The target was a protein containing a pyridoxamine 5'-phosphate oxidase N-terminal domain, and the binder was a nanobody (VHH) of 115 residues.

Target sequence: MPELAEAEARRRFTAARVARLATVDEAGRPHQVPVVCVTVSAEGTGAADRIVTAVDHKPKTTARLKRLRNIAAHPAVCLLADAYDEDWDHLWWVRADGEASVLTPGAADPAVRQAHARAVGLLCAKYPQYRDDPPAGPVIAVTVRRWSGWQARAEPSGRRTPCTPVVPETHEE

Starting nanobody sequence: EVQLVESGGGLVQTGDSLRLSCAASGSDIRFFEMAWFRQAPGKQRELVARVSVHDITYYADFAKVRFTISRDTAKQTVYLQMSSLRPEDTAVYYCAVDDLVEIYWGQGTQVTVSS

In silico complex, binder last:
Amino acid sequence: MPELAEAEARRRFTAARVARLATVDEAGRPHQVPVVCVTVSAEGTGAADRIVTAVDHKPKTTARLKRLRNIAAHPAVCLLADAYDEDWDHLWWVRADGEASVLTPGAADPAVRQAHARAVGLLCAKYPQYRDDPPAGPVIAVTVRRWSGWQARAEPSGRRTPCTPVVPETHEE
Amino acid sequence: EVQLVESGGGLVQTGDSLRLSCAASGSDIRFFEMAWFRQAPGKQRELVARVSVHDITYYADFAKVRFTISRDTAKQTVYLQMSSLRPEDTAVYYCAVDDLVEIYWGQGTQVTVSS
Repeated sequence: MPELAEAEARRRFTAARVARLATVDEAGRPHQVPVVCVTVSAEGTGAADRIVTAVDHKPKTTARLKRLRNIAAHPAVCLLADAYDEDWDHLWWVRADGEASVLTPGAADPAVRQAHARAVGLLCAKYPQYRDDPPAGPVIAVTVRRWSGWQARAEPSGRRTPCTPVVPETHEE
Repeated sequence: EVQLVESGGGLVQTGDSLRLSCAASGSDIRFFEMAWFRQAPGKQRELVARVSVHDITYYADFAKVRFTISRDTAKQTVYLQMSSLRPEDTAVYYCAVDDLVEIYWGQGTQVTVSS
């Protein structure tokens, strides 16, 4: 079972407190930042899952503005969550590949403002740190196109070879 | 808050073409992902096609060759052009809008394809 089923990858990603958001700039260069996020499941409806994450409305670094510019130029993104363990039989990672859009809090369209407010509510529910200072900036919303994951394969005890490298193998798209 | 009204369903023969329309109100659909789903009697609702906010289209395998999703933001309307219809395409077809956080559904329009 080295490859996780999509449902298991989704469950592990949903439980994760931190993920890494990868975006691509207009020149094709990768950019990656840690994010906190909420998965909005469409389980049972056949619709795509969503992941929402907030961007601080008062940027302190160009990194915050860069991810928004990147998404505007290239909306394809991915988010990775993983677990490291000194017992390498317990390593895993999960990834959401998808398309990003931006919900602006001051949008003229009232449905966009309502979607933004709803996303902020979900973030505040998952992260107590936001309840004292709710995000006031844009929200990145990712439509998940594919869930992927991997976990180390455990063997029956007593026969494990020491120093066996555990290097995750990714199947590229 | 977003309202969707499907139209264009009906009874057609195998091999016919049919165009479904979905009129949207209450919001500008340019900001959202739009989709068509279908549900045959006794079956689960399944995706037919979707178009992203960036006009990237995605199709279920059964639809890739025979169906085309499009939208007209000036008319606030989403279309599903269906060609070479078969009896197994018989279903209620639903328009959906995804505001990137929640999904809203229309009432559906019946498509029946006879032999």

The site combined a helix, neighbouring strands and several loops. The target's helix offered a largely nonpolar surface around Ala111, Val112, Ala115 and Ala119, interrupted by Arg118. Its strands mixed hydrophobic residues such as Leu103 and Ala141 with the charged Arg50, Glu99 and Arg145. The nanobody's CDR1 lay by Asp109 and the beginning of the helix, its CDR2 faced Glu99 and Arg145, and its CDR3 reached between the helix and the strands.

All structures and binding outcomes here were computed from models of the complex, and none was measured. Residues were numbered sequentially along each chain, without an antibody numbering scheme. Each mutant was made from, and compared with, the best design up to that point, called the reference.

The replacement Phe31Pro altered CDR1, where the phenyl ring had rested against the target's Asp109 and Val112. It was predicted to make binding weaker. Proline kept the contact with Val112 but no longer reached Asp109, and a new contact between the binder's Ile103 and the target's Arg50 did not compensate. The smaller ring probably covered this surface less well, and proline's restricted backbone may also have suited the loop poorly. The starting design remained the reference.

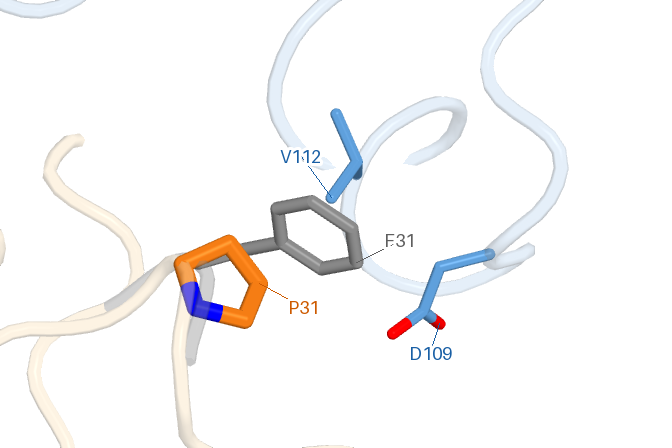
Phe31Pro beside the target's Asp109 and Val112, with the old side chain in gray, the new one in orange and target residues in blue. Dashes in these pictures mark polar contacts in a single prediction; the text counts only contacts that most of the models share.

Tyr58Trp changed a CDR2 tyrosine that had lain against the target's Arg145 and hydrogen-bonded to it. Judged against the reference, this mutant's predicted hold on the target was firmer. The tryptophan itself made no lasting contact with the target. Instead, the binder's Arg50 settled against the target's Arg145, while in CDR3 the Val101 backbone hydrogen-bonded to the target's Arg50 and Ile103 leaned on that same arginine. The benefit may therefore have come indirectly, through a small adjustment of the whole interface. This mutant became the reference, and Trp58 was carried forward.

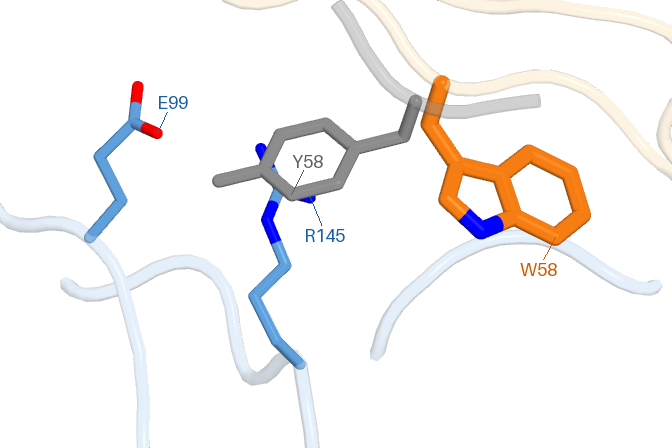
Tyr58Trp, shown with the target's Glu99 and Arg145.

Ser52Gly removed the CDR2 hydroxyl that had formed a hydrogen bond with the target's Glu99. Given this replacement, the nanobody was expected to bind far worse. Glycine had no persistent contact with the target, and the binder's His54 also came away from Glu99. A serine hydroxyl is a good short-range donor for a carboxylate, and this one appeared to help position the rest of the loop.

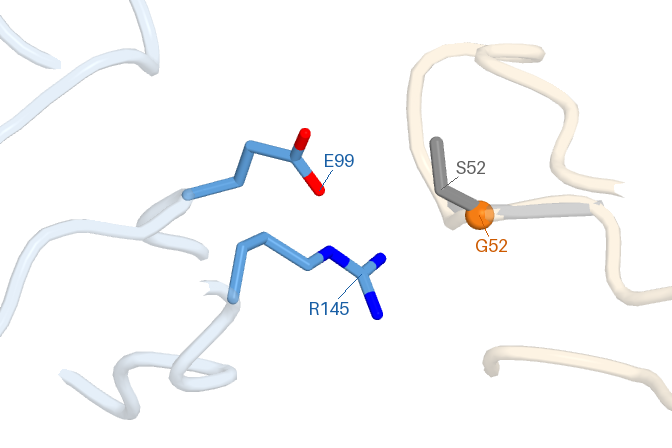
Ser52Gly, shown with the target's Glu99 and Arg145.

Val101Ile enlarged a CDR3 residue that had touched the target's Ala115 and hydrogen-bonded through its backbone to the target's Arg50. The replacement left predicted affinity about as it was. Isoleucine retained Ala115 and reached the target's Leu103 and Ala119, but the backbone hydrogen bond was no longer seen. Extra nonpolar contact may have roughly balanced that loss. Valine was retained.

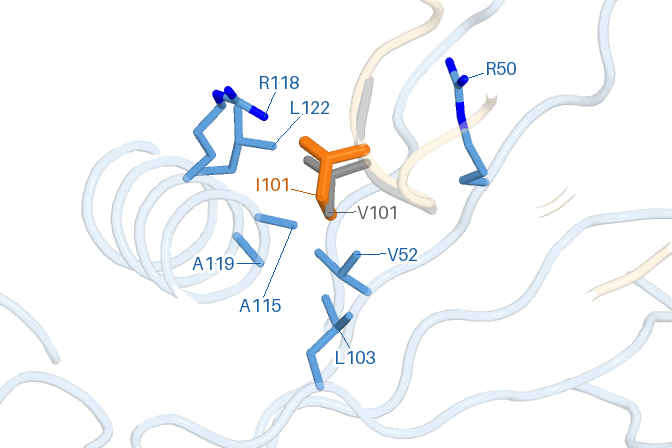
Val101Ile among the target's Arg50, Val52, Leu103, Ala115, Arg118, Ala119 and Leu122.

Gly26Glu placed an acidic side chain in CDR1, where glycine had only grazed the target's Pro110 and Ala111. It made no appreciable difference to predicted binding. The glutamate found no regular partner on the target, which suggested that this peripheral position left a charge free to face the solvent. The reference was unchanged.

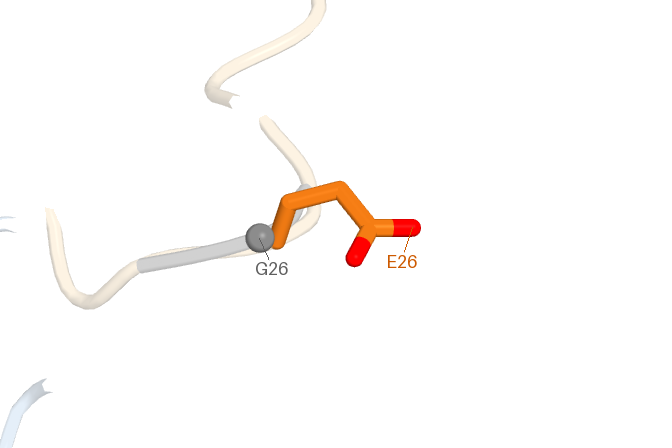
Gly26Glu, with no target residue near enough to be drawn.

Tyr104Phe deleted the hydroxyl of a CDR3 tyrosine that had hydrogen-bonded to the target's Arg118. Compared with the reference, the mutant's modelled grip was neither firmer nor looser. Phenylalanine just brushed Arg118, and the binder's Ile103 lost its contacts with the target's Ala47 and Arg50. The hydrogen bond thus seemed dispensable, at least while an aromatic ring remained. With nothing gained, tyrosine was kept.

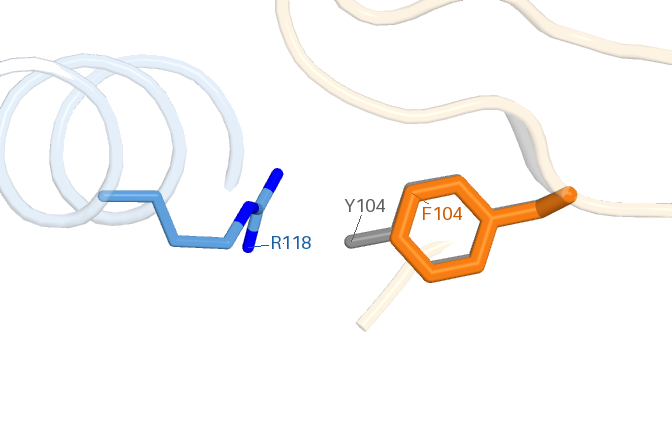
Tyr104Phe beside the target's Arg118.

Asp99Ala shortened a CDR3 aspartate that had sat against the target's Ala115 and formed a salt bridge with its Arg118. With this replacement, the nanobody was predicted to bind much worse. Alanine kept only a faint contact with Ala115. The binder's Tyr104 lost its hydrogen bond to Arg118, and its Val101 lost the backbone bond to the target's Arg50, although it gained contact with the target's Leu122. The spread of these changes suggested that aspartate helped organize CDR3 as well as supplying a complementary charge.

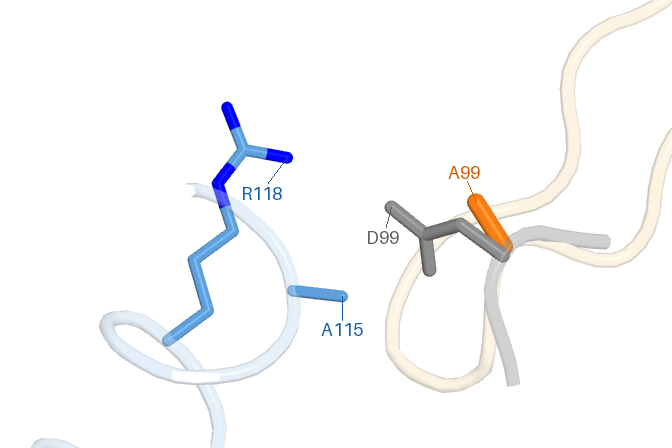
Asp99Ala beside the target's Ala115 and Arg118.

Ser52Tyr put a large aromatic side chain in place of the serine bonded to the target's Glu99. The replacement greatly weakened predicted affinity. No reliable binding arrangement emerged, so new contacts could not be assigned. Tyrosine also has a hydroxyl, but carries it much farther from the backbone, and the ring probably could not be accommodated where serine had fitted.

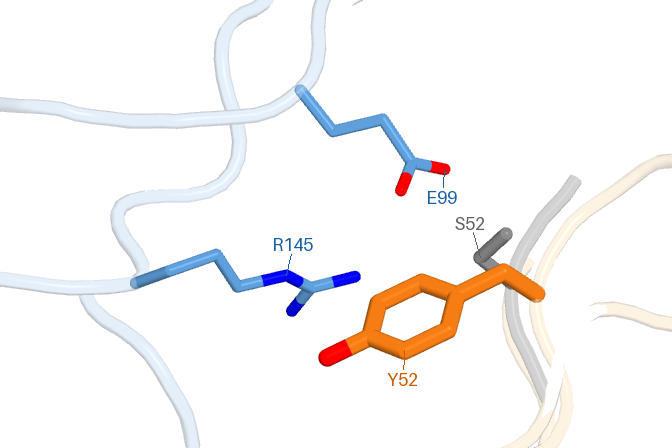
Ser52Tyr laid onto the reference pose, with the target's Glu99 and Arg145.

Tyr104Gln exchanged the tyrosine that had hydrogen-bonded to the target's Arg118 for a flexible amide. It made computed binding far weaker. Glutamine did not stay in contact with the target, the binder's Asp99 parted from both Ala115 and Arg118, and framework Phe37 left the target's Ala47. The binder's Leu100 picked up the target's Arg50 and Ala115, and its Val101 met the target's Gln114, indicating a displaced loop. Since phenylalanine had been tolerated, the likely requirement here was an aromatic ring that supported the shape of CDR3.

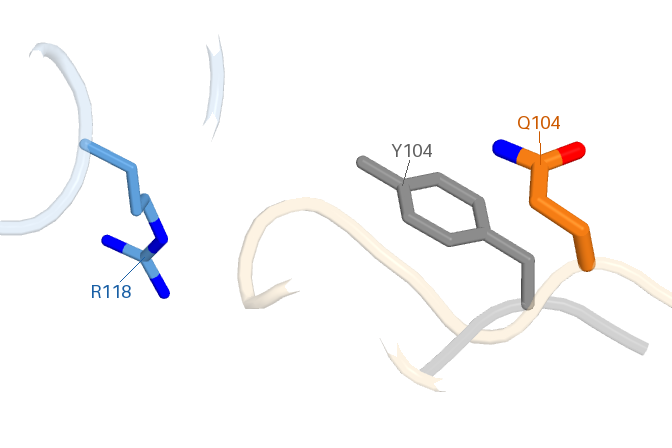
Tyr104Gln beside the target's Arg118.

Ile103Pro altered a CDR3 residue that had rested on the target's Ala47 and Arg50. Against the reference, this mutant's predicted hold was much looser. Proline retained only Ala47. The binder's Asp99 left the target's Ala115, its Leu100 left Ala141, and its Val101 lost the backbone bond to the target's Arg50. That arginine instead met the binder's Leu100 and the backbone of Asp98, while the binder's Ile56 touched the target's Glu99. Proline lacks a backbone NH and restricts the chain's rotation, so it plausibly forced the loop into a less suitable shape.

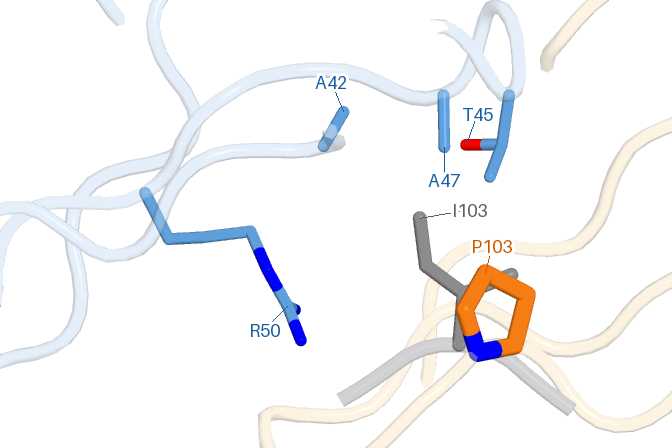
Ile103Pro near the target's Ala42, Thr45, Ala47 and Arg50.

Val101Glu introduced a charge where valine had contacted the target's Ala115 and bonded through its backbone to the target's Arg50. A nanobody carrying it was expected to bind far worse. The complex could not be modelled with confidence. Although target arginines were nearby, the surroundings were largely nonpolar, and the cost of stripping water from a carboxylate probably outweighed any attraction. The tolerance of isoleucine fitted this reading.

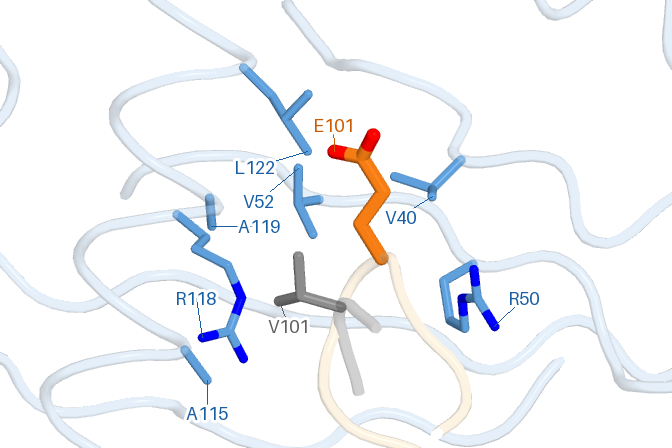
Val101Glu laid onto the reference pose, among the target's Val40, Arg50, Val52, Ala115, Arg118, Ala119 and Leu122.

Val53Ile added a carbon to a CDR2 valine that had lightly touched the target's Ser101. The replacement sharply lowered predicted affinity. Isoleucine made fuller contact with Ser101, but the binder's Ser52 lost its hydrogen bond to the target's Glu99, and His54 also withdrew from that glutamate. The added bulk apparently propped the loop away from a more valuable partner.

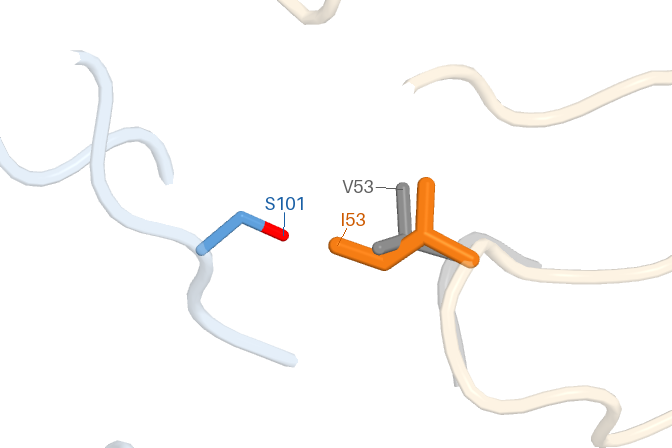
Val53Ile beside the target's Ser101.

Ser52His offered an imidazole in place of the hydroxyl that had bonded to the target's Glu99. It was predicted to make binding much weaker. As with tyrosine, the modelling gave no trustworthy placement of the nanobody. Histidine can donate a hydrogen bond, so the difficulty more likely lay in its size and geometry.

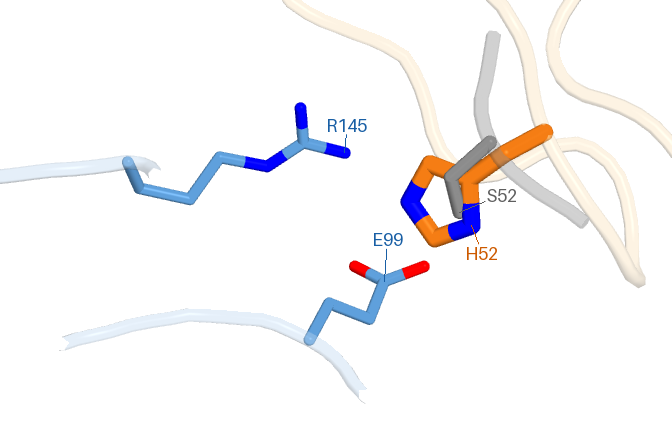
Ser52His laid onto the reference pose, with the target's Glu99 and Arg145.

Asp99Phe substituted an aromatic ring for the aspartate that had engaged the target's Ala115 and Arg118. Measured against the reference in the models, its predicted grip was far looser. Phenylalanine lay against the target's Ala111 instead. The binder's Leu100 moved from the target's Ala141 to its Arg50 and Val52, Val101 lost its hold on the target's Arg50 and Ala115, and the binder's Ile56 met the target's Glu99. Neither a small nor a large nonpolar residue had stood in for aspartate, which suggested that a short polar side chain helped keep CDR3 in register.

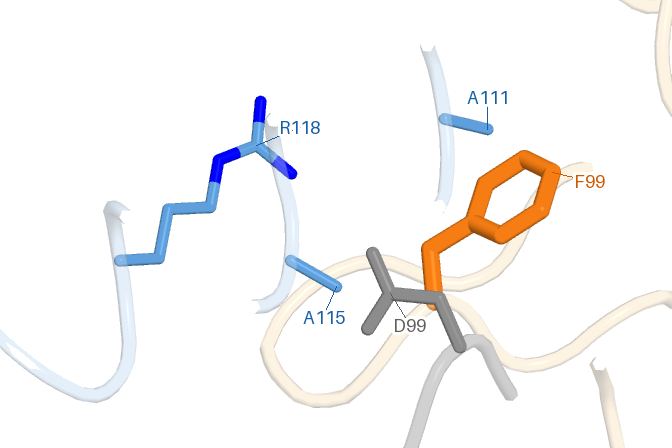
Asp99Phe near the target's Ala111, Ala115 and Arg118.

Leu100Phe enlarged a CDR3 leucine that had contacted the target's Ala141. Given this replacement, the nanobody was predicted to bind better. The ring kept Ala141 and extended over the target's Ser101 and Leu103, while the binder's Asp98 drew against the target's Arg50. The binder's Val101 left Ala115, its Ile103 left Ala47, and its Asp99 lost the salt bridge with Arg118. Broader coverage of the strand surface probably outweighed these losses, and the result implied that aspartate's value went beyond that salt bridge. This mutant, with Trp58 and Phe100, became the reference.

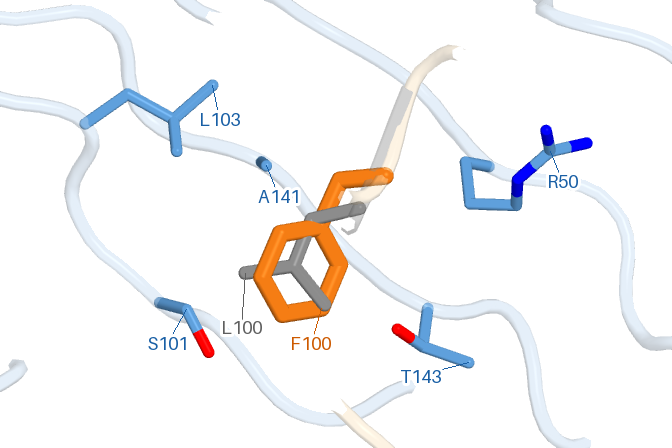
Leu100Phe among the target's Arg50, Ser101, Leu103, Ala141 and Thr143.

Ser52Arg put a long, positively charged side chain where serine had hydrogen-bonded to the target's Glu99. The replacement greatly weakened predicted affinity. Arginine lay along Glu99, formed a salt bridge with it and hydrogen-bonded to the target's Ser101 and Thr143, but it also approached the like-charged Arg145. The binder's His54 lost the target's Pro75 and Glu99, and its Asp98 eased away from the target's Arg50, although the Asp99 salt bridge and the Val101 contact with Ala115 returned. Crowding and repulsion probably cost more than the new bonds repaid. Together with glycine, tyrosine and histidine, this pointed to a position needing a donor of about serine's size.

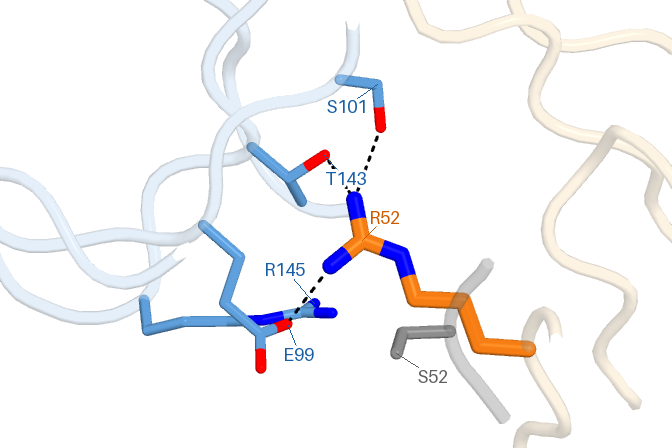
Ser52Arg among the target's Glu99, Ser101, Thr143 and Arg145.

The best design overall was Tyr58Trp + Leu100Phe. It was predicted to bind far better than the starting nanobody, and its interface was modelled with confidence.

Final nanobody sequence: EVQLVESGGGLVQTGDSLRLSCAASGSDIRFFEMAWFRQAPGKQRELVARVSVHDITWYADFAKVRFTISRDTAKQTVYLQMSSLRPEDTAVYYCAVDDFVEIYWGQGTQVTVSS

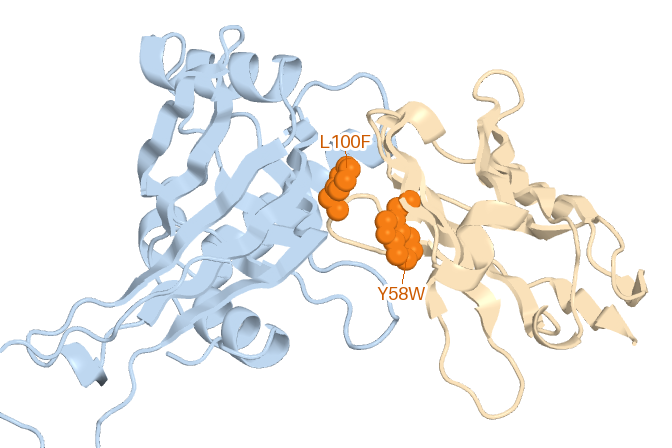
The final complex, with the target in pale blue, the nanobody in pale orange and the side chains of Tyr58Trp + Leu100Phe as orange spheres.

For this target, the predictions favored a CDR2 seated closely on Glu99, with a small hydroxyl at binder position 52 and valine rather than isoleucine at 53. Tryptophan was preferred to tyrosine at 58, apparently for indirect reasons. In CDR3 they favored aspartate at 99, phenylalanine at 100 to cover the target's Ser101, Leu103 and Ala141, a branched nonpolar residue at 101, isoleucine at 103 and an aromatic ring at 104. In CDR1, Phe31 suited the surface at the target's Asp109 and Val112, whereas binder position 26 mattered little. The final model also paired the binder's Glu33, Asp98 and Glu102 with the target's Arg145, Arg50 and Arg118, respectively, though these acidic residues were never varied. The predictions disfavored glycine or bulky residues at binder position 52, nonpolar residues at 99, a negative charge at 101, glutamine at 104 and proline at 31 or 103.